A phenylalanine on a helix, flanked by a leucine and an aspartate, offers its ring to an approaching binder. It belongs to our target, the spore germination GerAC-like C-terminal domain-containing protein from Paenibacillus.

The target sequence is: MSSLVRWLGIFGIVFALGGCGNDRMVDKIRIVTVLGFDDGRPGYIGTALYSDFTQRGKVGTLQGRAGQTQLVLNEMNGQSAQPVKIEKLRLLLFSRELAESGLSYFINSICRNPLISNYLTVAVSEEPVTSLAKVIAEQGSRELPYHLIEQNMKSGNIPRSNLSTMLFDYHGLGRDVSLPVIRLNAAGRLQVSGYGIFKGDCLKLTLNPEEMFYYKLLQGYSMRGEIPFTLKKHGQEGTALFSVSYGRESKHAVMRADGLHIQVQLAISGMVKEYPRWMDLRKDSNDREVDRQLEKQIRERLMSLLAKLRDSGVDPLGVGDLVRAYSRDWDEKEFYERLYPKTAFDIAINLQLTKSGIGE

We begin with an 80-residue minibinder built from two helices: MNKEEAERRREQLRRDMEKFREEFARILIRYLQAALEKGYSEEIGKEFLKELEELKKRYRKAFRKQNEFLVKYWELPKRR

Here is the predicted structure of the unmutated complex.
């Protein structure tokens, strides 16, 4: 048998052994479930959280600095004894500072990466992502941020959103981009702290939980929610809870001599809970007085929120679409520069409280 | 139109508006799959943008129809 045949046999054995290297691929890859970005000046700091397949509840972190999303992954791979994979990404996270600077690069990068699910969660972090990742890694997988965000969407505390809805809005199909906001609370635990409203690709405004409640009413979706409100009578002051069971909304654009008016009509049904004992709702006079005080506070909060959105130059409610729908001469620049800043809002509320018998 | 019929129509219009989000997701998936299979090209990008513009036009028309119904529905007389 010639030397050449022996060498071919040796190469055959080497290839066979090389093929066996794949039998432990699961133990030899790092599957990233959270990817976040901070402003690096220059470039970006990417932070990845991956699950440890050998021990449940273990979360590892990787960081890379680069000017492009693929180069961030390359930098992470260069620091990892195992390949870094993003096909199972569940949360894309941007620091507040980066979101304020603009996300168009990431939106264009994400749109060009076919391995990323368009149903993944996208969010803003009040903290640097690097800081948030350290806390998550120390706590393990019990409180993964995408679980937190999904639970709050499910319970109706925040609007449902994902990469697909973000891109739908970003491409100008309805309204300005909006994303959930997360933070670390004083106890060092993750929480949903609000909702971020964008102008183009830049974060301009955040809504706190109270503002979110009123924002949902203005979107016209029937959503469950509760809000505290103040009751006053004869110098006494107390807190009650209003629980919304149903709401509907309509908006109509009217051009008047003094400019654009948006007429908002709301029908809101709900229940008053945990009211002060001096305001017994079983009495008709108290029932009507609570209705009046609640309606006044809802109106004031809605007016304040609408003014905040208008004065910030953001249009997440689609006022521009109302104007465009009835105008043959639509001009986006004229709308944002002239019409919208001077828009007046006229709010009509039909509030129906269910049963004063809740205190039986 | 009675209150029950108006509510059914409102819900149908809401579902119709949600179909635009589903259609956008399908358009996006086709674009991403084409980029994975054939690589990104200017032609694939142009086709994506063309489909988006057509979807935008249909969405805005449906939005107007829904808003006109919501205005009428809100003002329906209450039955005694």
């Amino acid at each position: 048998m010639s030397s050449l045949v022996r060498w071919l046999g040796i190469f055959g054995i080497v290839f066979a052994l090389g093929g066996c290297g794949n039998d432990r691929m699961v133990d030899k890859i790092r599957i990233v479930t959270v990817l976040g970005f901070d402003d690096g000046r220059p470039g970006y700091i990417g932070t990845a959280l991956y699950s440890d397949f050998t021990q449940r509840g273990k979360v590892g972190t990787l960081q890379g600095r680069a000017g492009q999303t693929q180069l961030v992954l390359n930098e992470m791979n260069g620091q990892s004894a195992q390949p870094v994979k993003i096909e199972k990404l569940r949360l894309l996270l941007f620091s507040r500072e980066l979101a304020e600077s603009g996300l168009s690069y990431f939106i264009n990068s994400i749109c060009r990466n076919p391995l990323i699910s368009n149903y993944l969660t996208v969010a803003v972090s009040e903290e640097p992502v690097t800081s948030l990742a350290k806390v998550i890694a120390e706590q393990g997988s019990r409180e993964l941020p995408y679980h937190l965000i999904e639970q709050n969407m499910k319970s109706g505390n925040i609007p449902r959103s994902n990469l697909s809805t973000m891109l739908f809005d970003y491409h100008g199909l309805g309204r300005d981009v909006s994303l959930p906001v997360i933070r670390l609370n004083a106890a060092g635990r993750l929480q949903v702290s609000g909702y971020g409203i964008f102008k183009g690709d830049c974060l301009k405004l955040t809504l706190n939980p109270e503002e979110m409640f009123y924002y949902k009413l203005l979107q016209g979706y029937s959503m469950r929610g509760e809000i505290p409100f103040t009751l006053k009578k004869h110098g006494q002051e107390g807190t009650a809870l209003f629980s919304v069971s149903y709401g509907r909304e309509s908006k109509h654009a009217v051009m008047r001599a003094d400019g654009l008016h948006i007429q908002v009509q709301l029908a809101i049904s709900g229940m008053v809970k945990e009211y002060p004992r001096w305001m017994d709702l079983r009495k008709d006079s108290n029932d009507r007085e609570v209705d009046r005080q609640l309606e006044k506070q809802i109106r004031e909060r809605l007016m304040s929120l609408l003014a905040k959105l208008r004065d910030s130059g953001v249009d997440p409610l689609g006022v521009g679409d109302l104007v465009r729908a009835y105008s043959r001469d639509w001009d986006e620049k004229e709308f944002y520069e002239r019409l919208y800043p001077k828009t007046a809002f006229d709010i009509a509320i039909n509030l129906q409280l269910t049963k004063s018998g809740i205190g039986e | 139109m009675n209150k029950e019929e108006a509510e059914r129509r409102r819900e149908q219009l809401r579902r119709d508006m949600e179909k635009f989000r589903e259609e956008f997701a399908r358009i996006l998936i086709r674009y991403l799959q084409a980029a994975l299979e054939k690589g990104y090209s200017e032609e694939i990008g142009k086709e994506f943008l063309k489909e988006l513009e057509e979807l935008k036009k249909r969405y805005r028309k449906a939005f107007r129809k829904q808003n006109e119904f919501l205005v009428k529905y809100w003002e329906l007389p209450k039955r005694r």

That phenylalanine is the target's Phe168, and the site around it takes in helices, loops and strands. Every structure and outcome here is a prediction, with no measurement of affinity behind it. Each step alters the working design, the best variant so far, and is judged against it.

Problem: What happens if we change phenylalanine 63 to leucine, in the binder's second helix?

Solution: The substitution is predicted to be beneficial. The phenylalanine rests against the target's Asp321 and Leu322; leucine keeps both and adds Ala325. The binder shifts, bringing its Asn67 against the target's His252 and Tyr326 and into a hydrogen bond with the Ala253 backbone, while its Glu7 and Tyr73 lose contacts. The smaller side chain may let the helix settle better. Leu63 joins the working design.

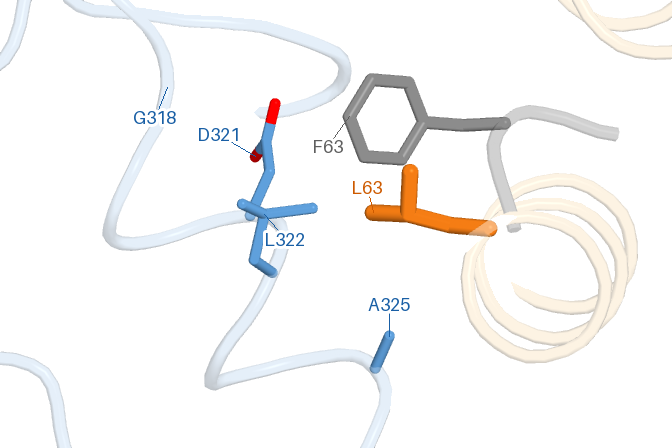
Phenylalanine 63 to leucine, with the old side chain gray, the new one orange, and target residues including Asp321, Leu322 and Ala325 blue. Each close-up shows one of several predicted models, with close polar atoms joined by dashes; the text goes by what most predictions agree on, which may be fewer bonds.

Problem: How does the binder fare with arginine 64 to glutamate in the second helix, plus arginine 79 to asparagine in the tail?

Solution: The pair is expected to hurt badly, and the binder can no longer be placed reliably. Its Arg64 ordinarily lies against the target's Ala325 and Tyr326 and donates a hydrogen bond to the Ala325 backbone, which glutamate cannot do. Its Arg79 only grazes target Asn350. Position 64 is the likelier cause, though the two are not separated.

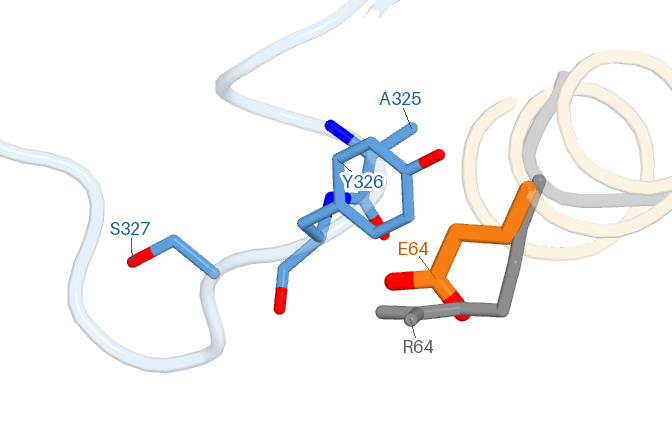
Arginine 64 to glutamate, laid onto the earlier pose beside target Ala325, Tyr326 and Ser327.

Problem: What would you expect from phenylalanine 20 to methionine, in the first helix?

Solution: It is predicted to be strongly deleterious. The binder's Phe20 meets the target's Phe168, and with methionine no dependable arrangement emerges. Both side chains are hydrophobic, so the flat, rigid ring probably supplies a fit that a flexible chain lacks.

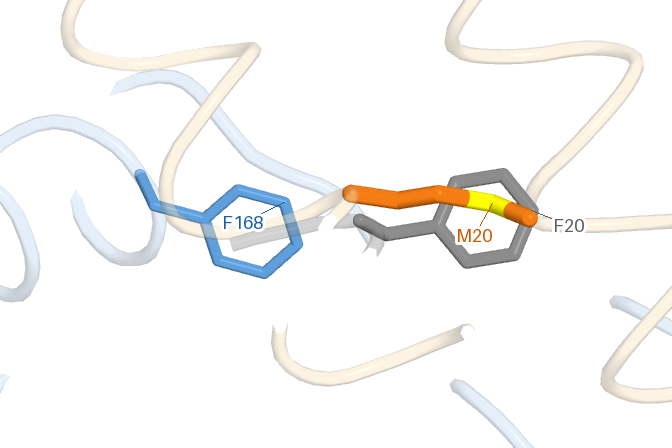
Phenylalanine 20 to methionine, next to target Phe168.

Problem: Suppose we combine leucine 70 to histidine, late in the second helix, with arginine 79 to serine. What follows?

Solution: Together they are expected to hurt. Leucine contacts the target's Ser250 and His252, whereas histidine keeps only His252, and the serine finds no lasting partner. The binder's Leu63 also loses target Leu322 and Ala325. A polar ring may sit less well on this strand, but either substitution could contribute.

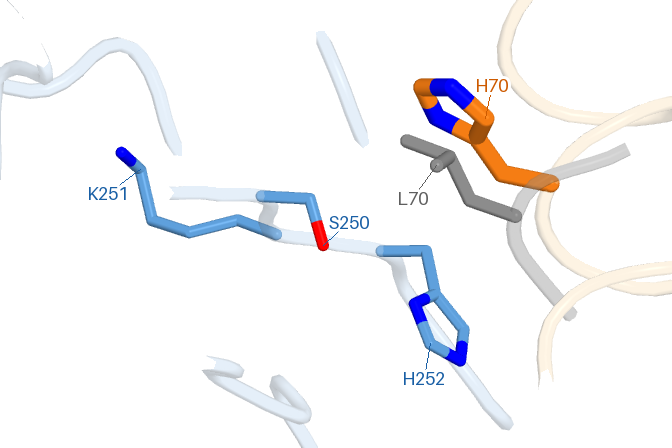
Leucine 70 to histidine, with target Ser250, Lys251 and His252.

Problem: What of arginine 21 to isoleucine in the first helix, together with arginine 79 to asparagine?

Solution: This step is predicted to be deleterious. Isoleucine keeps contact with the target's Phe168 and adds Ser164 and Thr165, but gives up arginine's salt bridge to Asp169. The asparagine merely brushes target Arg248, and the binder's Trp74 loses some contacts. The salt bridge may be worth more than the added packing, though the pairing leaves that open.

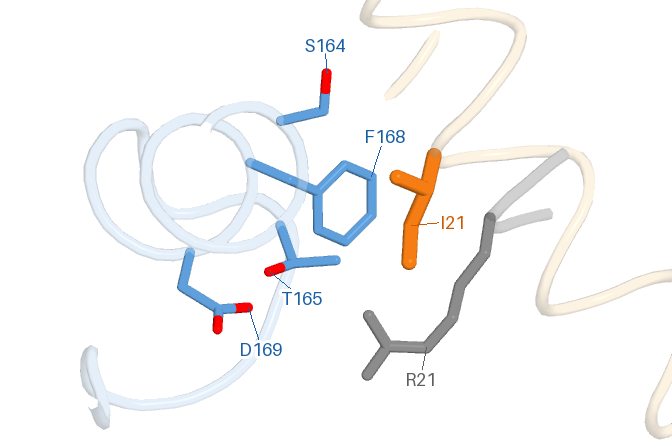
Arginine 21 to isoleucine, among target Ser164, Thr165, Phe168 and Asp169.

Problem: Near the end of the second helix, what does tryptophan 74 to glutamine do?

Solution: It is expected to hurt a great deal. Tryptophan spreads over the target's strands, touching His252, Gln263, Gln265, Asp346 and Ala348 and hydrogen bonding to Gln263. Glutamine retains only His252. The binder shifts, and its Asn67 lets go of target Tyr326. A slender amide appears to cover this surface poorly.

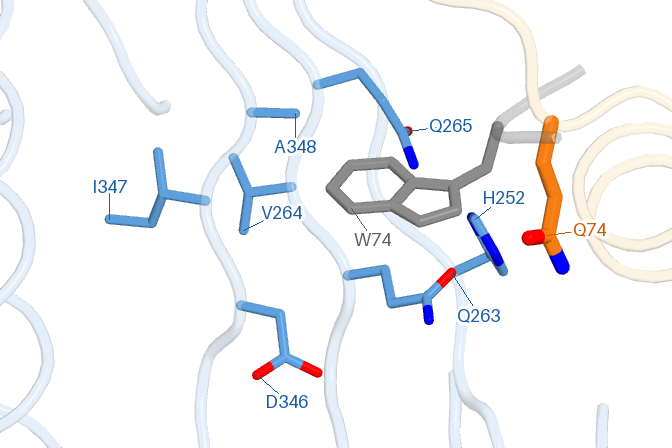
Tryptophan 74 to glutamine, facing target His252, Gln263, Gln265, Asp346 and Ala348.

Problem: Back in the first helix, how would you judge phenylalanine 24 to lysine?

Solution: The effect is predicted to be severely deleterious. The ring normally nestles among the target's Leu167, Phe168, His171 and Leu173, and the lysine variant has no trustworthy placement. Burying a charge in this largely nonpolar patch is probably costly, as is losing the ring.

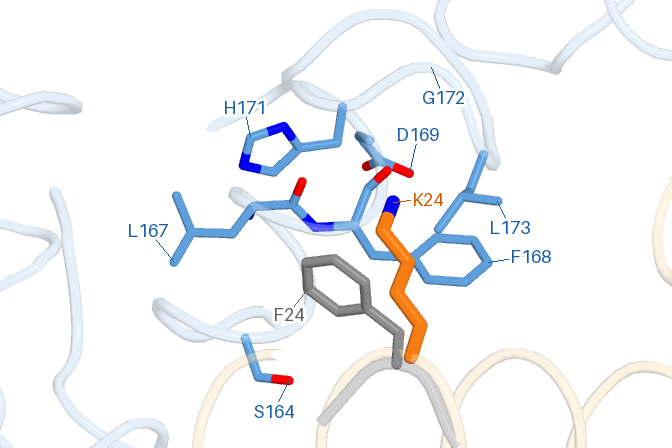
Phenylalanine 24 to lysine, overlaid on the earlier pose near target Leu167, Phe168, His171 and Leu173.

Problem: Take tyrosine 59 to leucine and tryptophan 74 to serine, both in the second helix. Where does that leave us?

Solution: They are expected to hurt greatly, leaving the binder's position uncertain. Its Tyr59 normally leans on the target's Phe168 and Leu173 and hydrogen bonds to Asp321 and the Leu173 backbone. A leucine side chain cannot make those bonds, and serine is too small to span tryptophan's patch. We cannot apportion the loss between them.

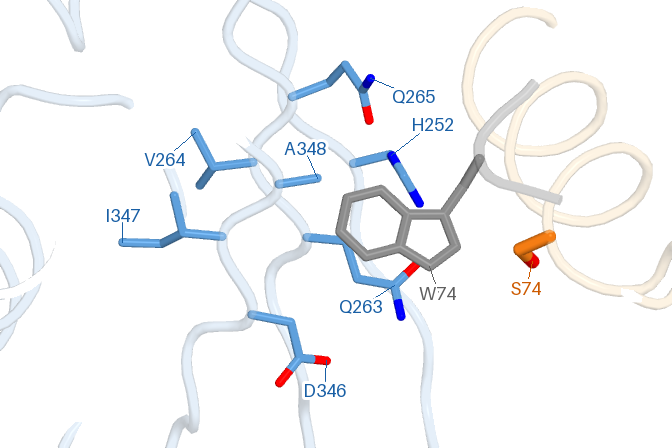
Tryptophan 74 to serine, set onto the earlier pose by target His252, Gln263, Gln265 and Ala348.

Problem: One turn apart in the second helix, what comes of arginine 60 to methionine and arginine 64 to tyrosine?

Solution: The combination is predicted to be deleterious. Methionine removes a positive charge beside the target's Arg324 while touching it and Ala325. Tyrosine stays against target Ala325 and Tyr326 but lacks arginine's backbone hydrogen bond, and the binder's Leu63 loses target Leu322. Both steps replacing Arg64 fare worse, suggesting that its bond matters, although neither isolates it.

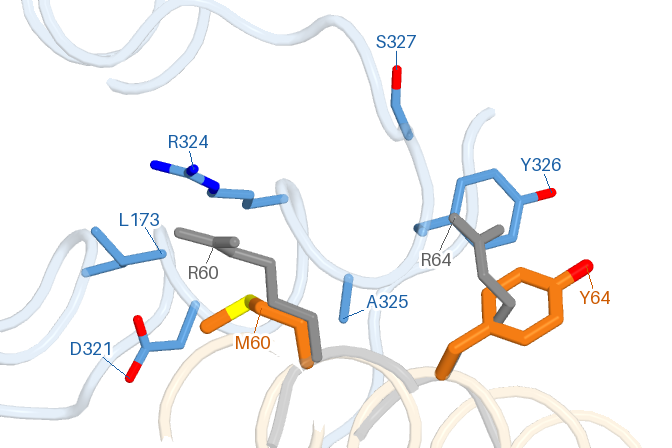
Arginine 60 to methionine and arginine 64 to tyrosine, around target Arg324, Ala325 and Tyr326.

Problem: What is your guess for leucine 32 to lysine, in the first helix?

Solution: It is predicted to be strongly beneficial. Leucine contacts only the target's Pro114. Lysine runs along Arg112, Asn113, Pro114 and Asn118 of the target, hydrogen bonding to Asn118 and to the backbones of Cys111 and Ile116. Loops often leave carbonyl oxygens available, and these seem to suit lysine's charged tip while its carbon chain preserves the packing. We carry Lys32 forward alongside Leu63.

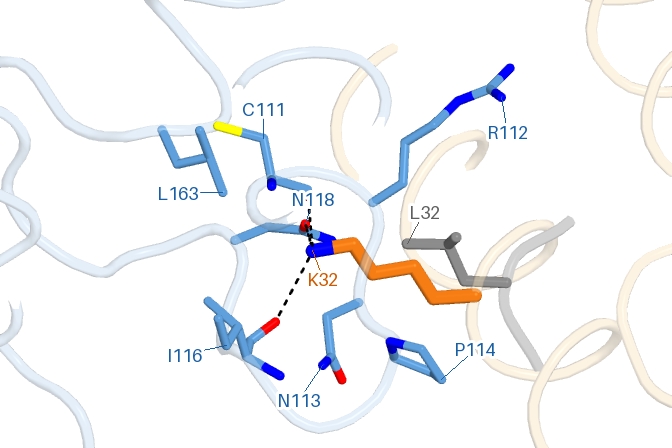
Leucine 32 to lysine, with target Cys111, Pro114, Ile116 and Asn118.

Problem: How does asparagine 67 to aspartate play out in the second helix?

Solution: This one is expected to hurt. Asparagine sits against the target's His252 and Ala253, hydrogen bonding to the latter's backbone; aspartate only skims Leu322. The binder moves, and its Leu63, Leu70 and Trp74 each shed contact. Aspartate has nearly the same shape, but it is charged and has no side-chain donor, which may explain the lost hold on the strand.

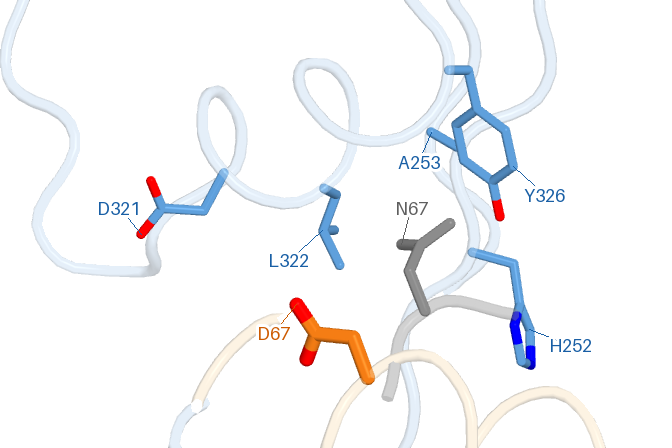
Asparagine 67 to aspartate, near target His252, Ala253, Leu322 and Tyr326.

Problem: And if we change tryptophan 74 to histidine?

Solution: The substitution is predicted to be neutral. Histidine covers less than tryptophan, keeping the target's His252 and Gln265, while the binder's Leu76 picks up target Gln265, Leu266 and Ala267. Compared with the earlier glutamine, this suggests that a smaller aromatic ring can suffice, perhaps with a neighbor's help. The working design keeps Trp74.

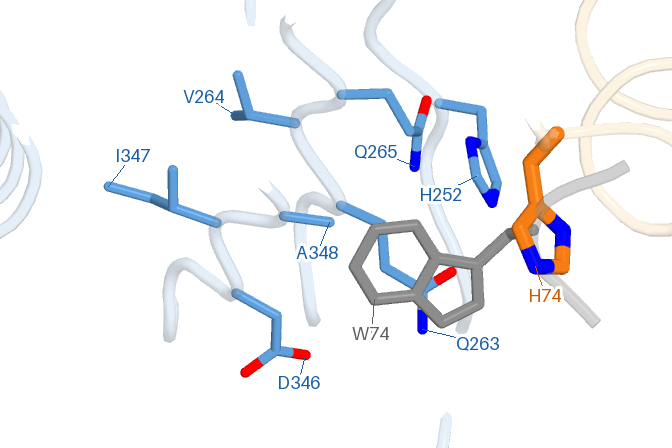
Tryptophan 74 to histidine, opposite target His252, Gln263 and Gln265.

Problem: Early in the first helix, what results from arginine 14 to lysine?

Solution: It is expected neither to help nor to hurt. Arginine makes glancing contact with the target's Gly220, Arg248 and Glu249, while lysine keeps the positive charge and hydrogen bonds to the Gly220 backbone. That new bond brings no evident gain, and the binder's Arg14 stays.

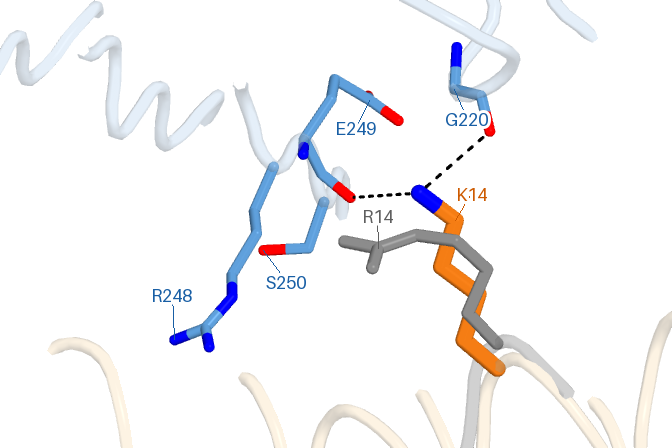
Arginine 14 to lysine, beside target Gly220, Arg248 and Glu249.

Problem: What is your guess for leucine 28 to lysine, also in the first helix?

Solution: Here the change is predicted to be deleterious. Leucine fits against the target's Asn118, Ser164 and Leu167. Lysine has only faint contact with Asn118 and Leu167, and the binder's Lys32 loses target Asn113. This spot seems to prefer a branched nonpolar group, and another positive charge one turn from Lys32 may add to the cost.

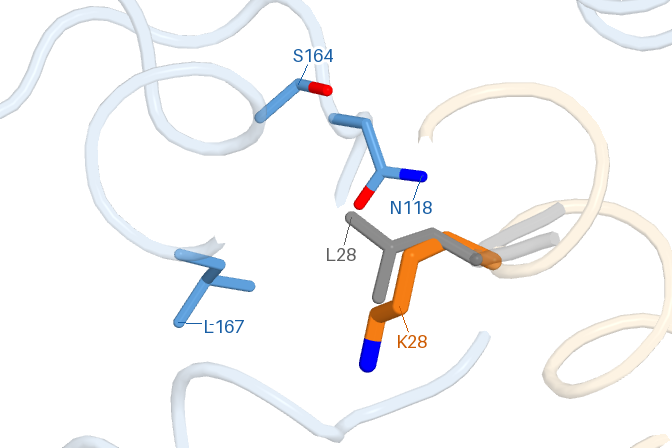
Leucine 28 to lysine, among target Asn118, Ser164 and Leu167.

Problem: What happens with alanine 35 to isoleucine in the first helix and proline 77 to leucine at the end of the second?

Solution: The pair is expected to help. Neither original residue holds a consistent contact. Isoleucine now reaches the target's Pro114, a natural partner for a nonpolar side chain, and leucine lightly touches Gln265. The binder's Arg10 and Lys78 gain contacts as its Glu7 and Tyr40 lose others. Added packing or relief of proline's backbone constraint could be responsible. Both substitutions enter the working design.

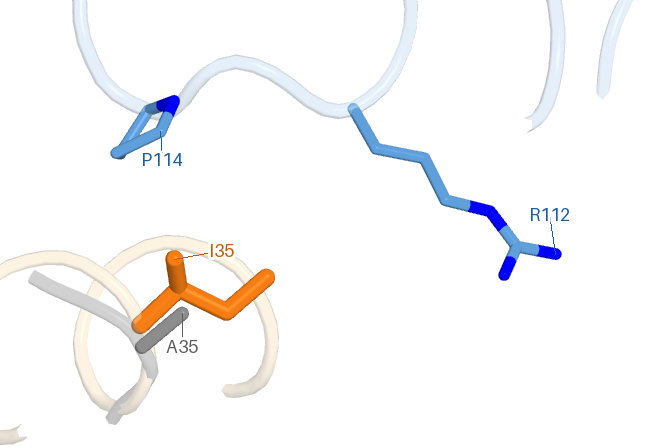
Alanine 35 to isoleucine, next to target Arg112 and Pro114.

Problem: At the tip of the binder's tail, what does arginine 80 to leucine do?

Solution: Its effect is predicted to be neutral. Arginine rests on the target's Asn350, while leucine has no stable partner. Contacts elsewhere are both gained and lost, so the tip seems to contribute little. We retain arginine.

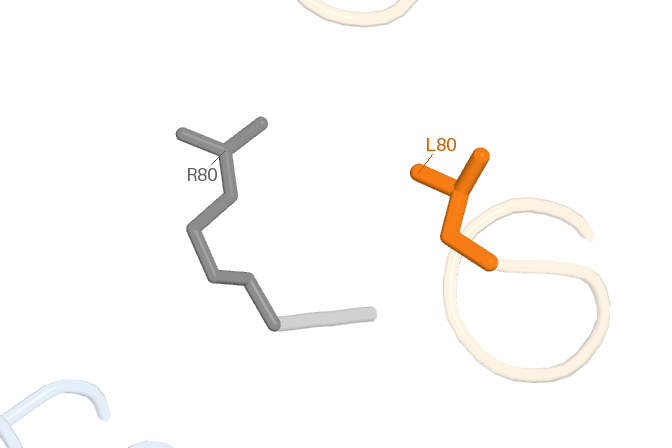
Arginine 80 to leucine, with the old binder laid onto the new pose and no target residue near enough to draw.

The best design of the series therefore carries Lys32, Ile35, Leu63 and Leu77, and is predicted to bind far better than the start, with a confidently modelled interface.

Its sequence is: MNKEEAERRREQLRRDMEKFREEFARILIRYKQAILEKGYSEEIGKEFLKELEELKKRYRKALRKQNEFLVKYWELLKRR

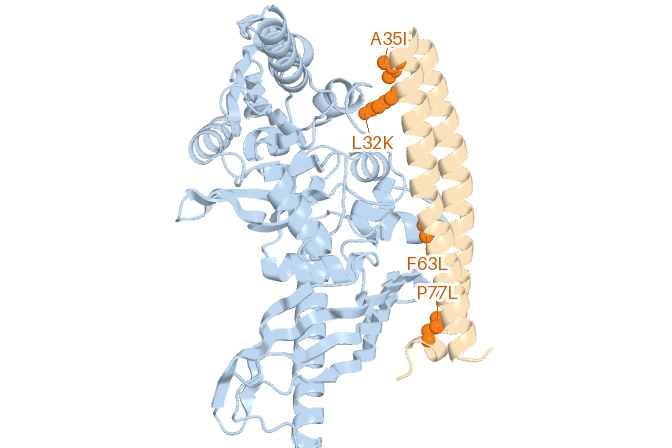
The whole final complex, with the target pale blue, the binder pale orange and side chains that differ from the start as orange spheres.

What, then, does this target want? Around its Phe168, the predictions favor aromatic rings at binder positions 20 and 24 and a nonpolar side chain at 28. At its Pro114 loop, they favor lysine at binder position 32, donating hydrogen bonds to the backbone, with isoleucine at 35 a plausible addition. Against the target helix bearing Leu322 and Ala325, they prefer leucine to phenylalanine at binder position 63. Along the target's strands, they favor a neutral amide at binder position 67 and an aromatic ring, tryptophan or histidine, at 74.

The binder's Arg21, Tyr59, Arg64 and Leu70 also look worth keeping, though that evidence comes only from paired substitutions, while positions 14 and 80 tolerate the changes tried. The predictions argue against giving up the rings at 20, 24 or 74, placing lysine at 24 or 28, or putting aspartate at 67. They favor matching each side chain to its immediate surroundings: the lysine expected to help at a polar loop is expected to hurt just one helical turn away.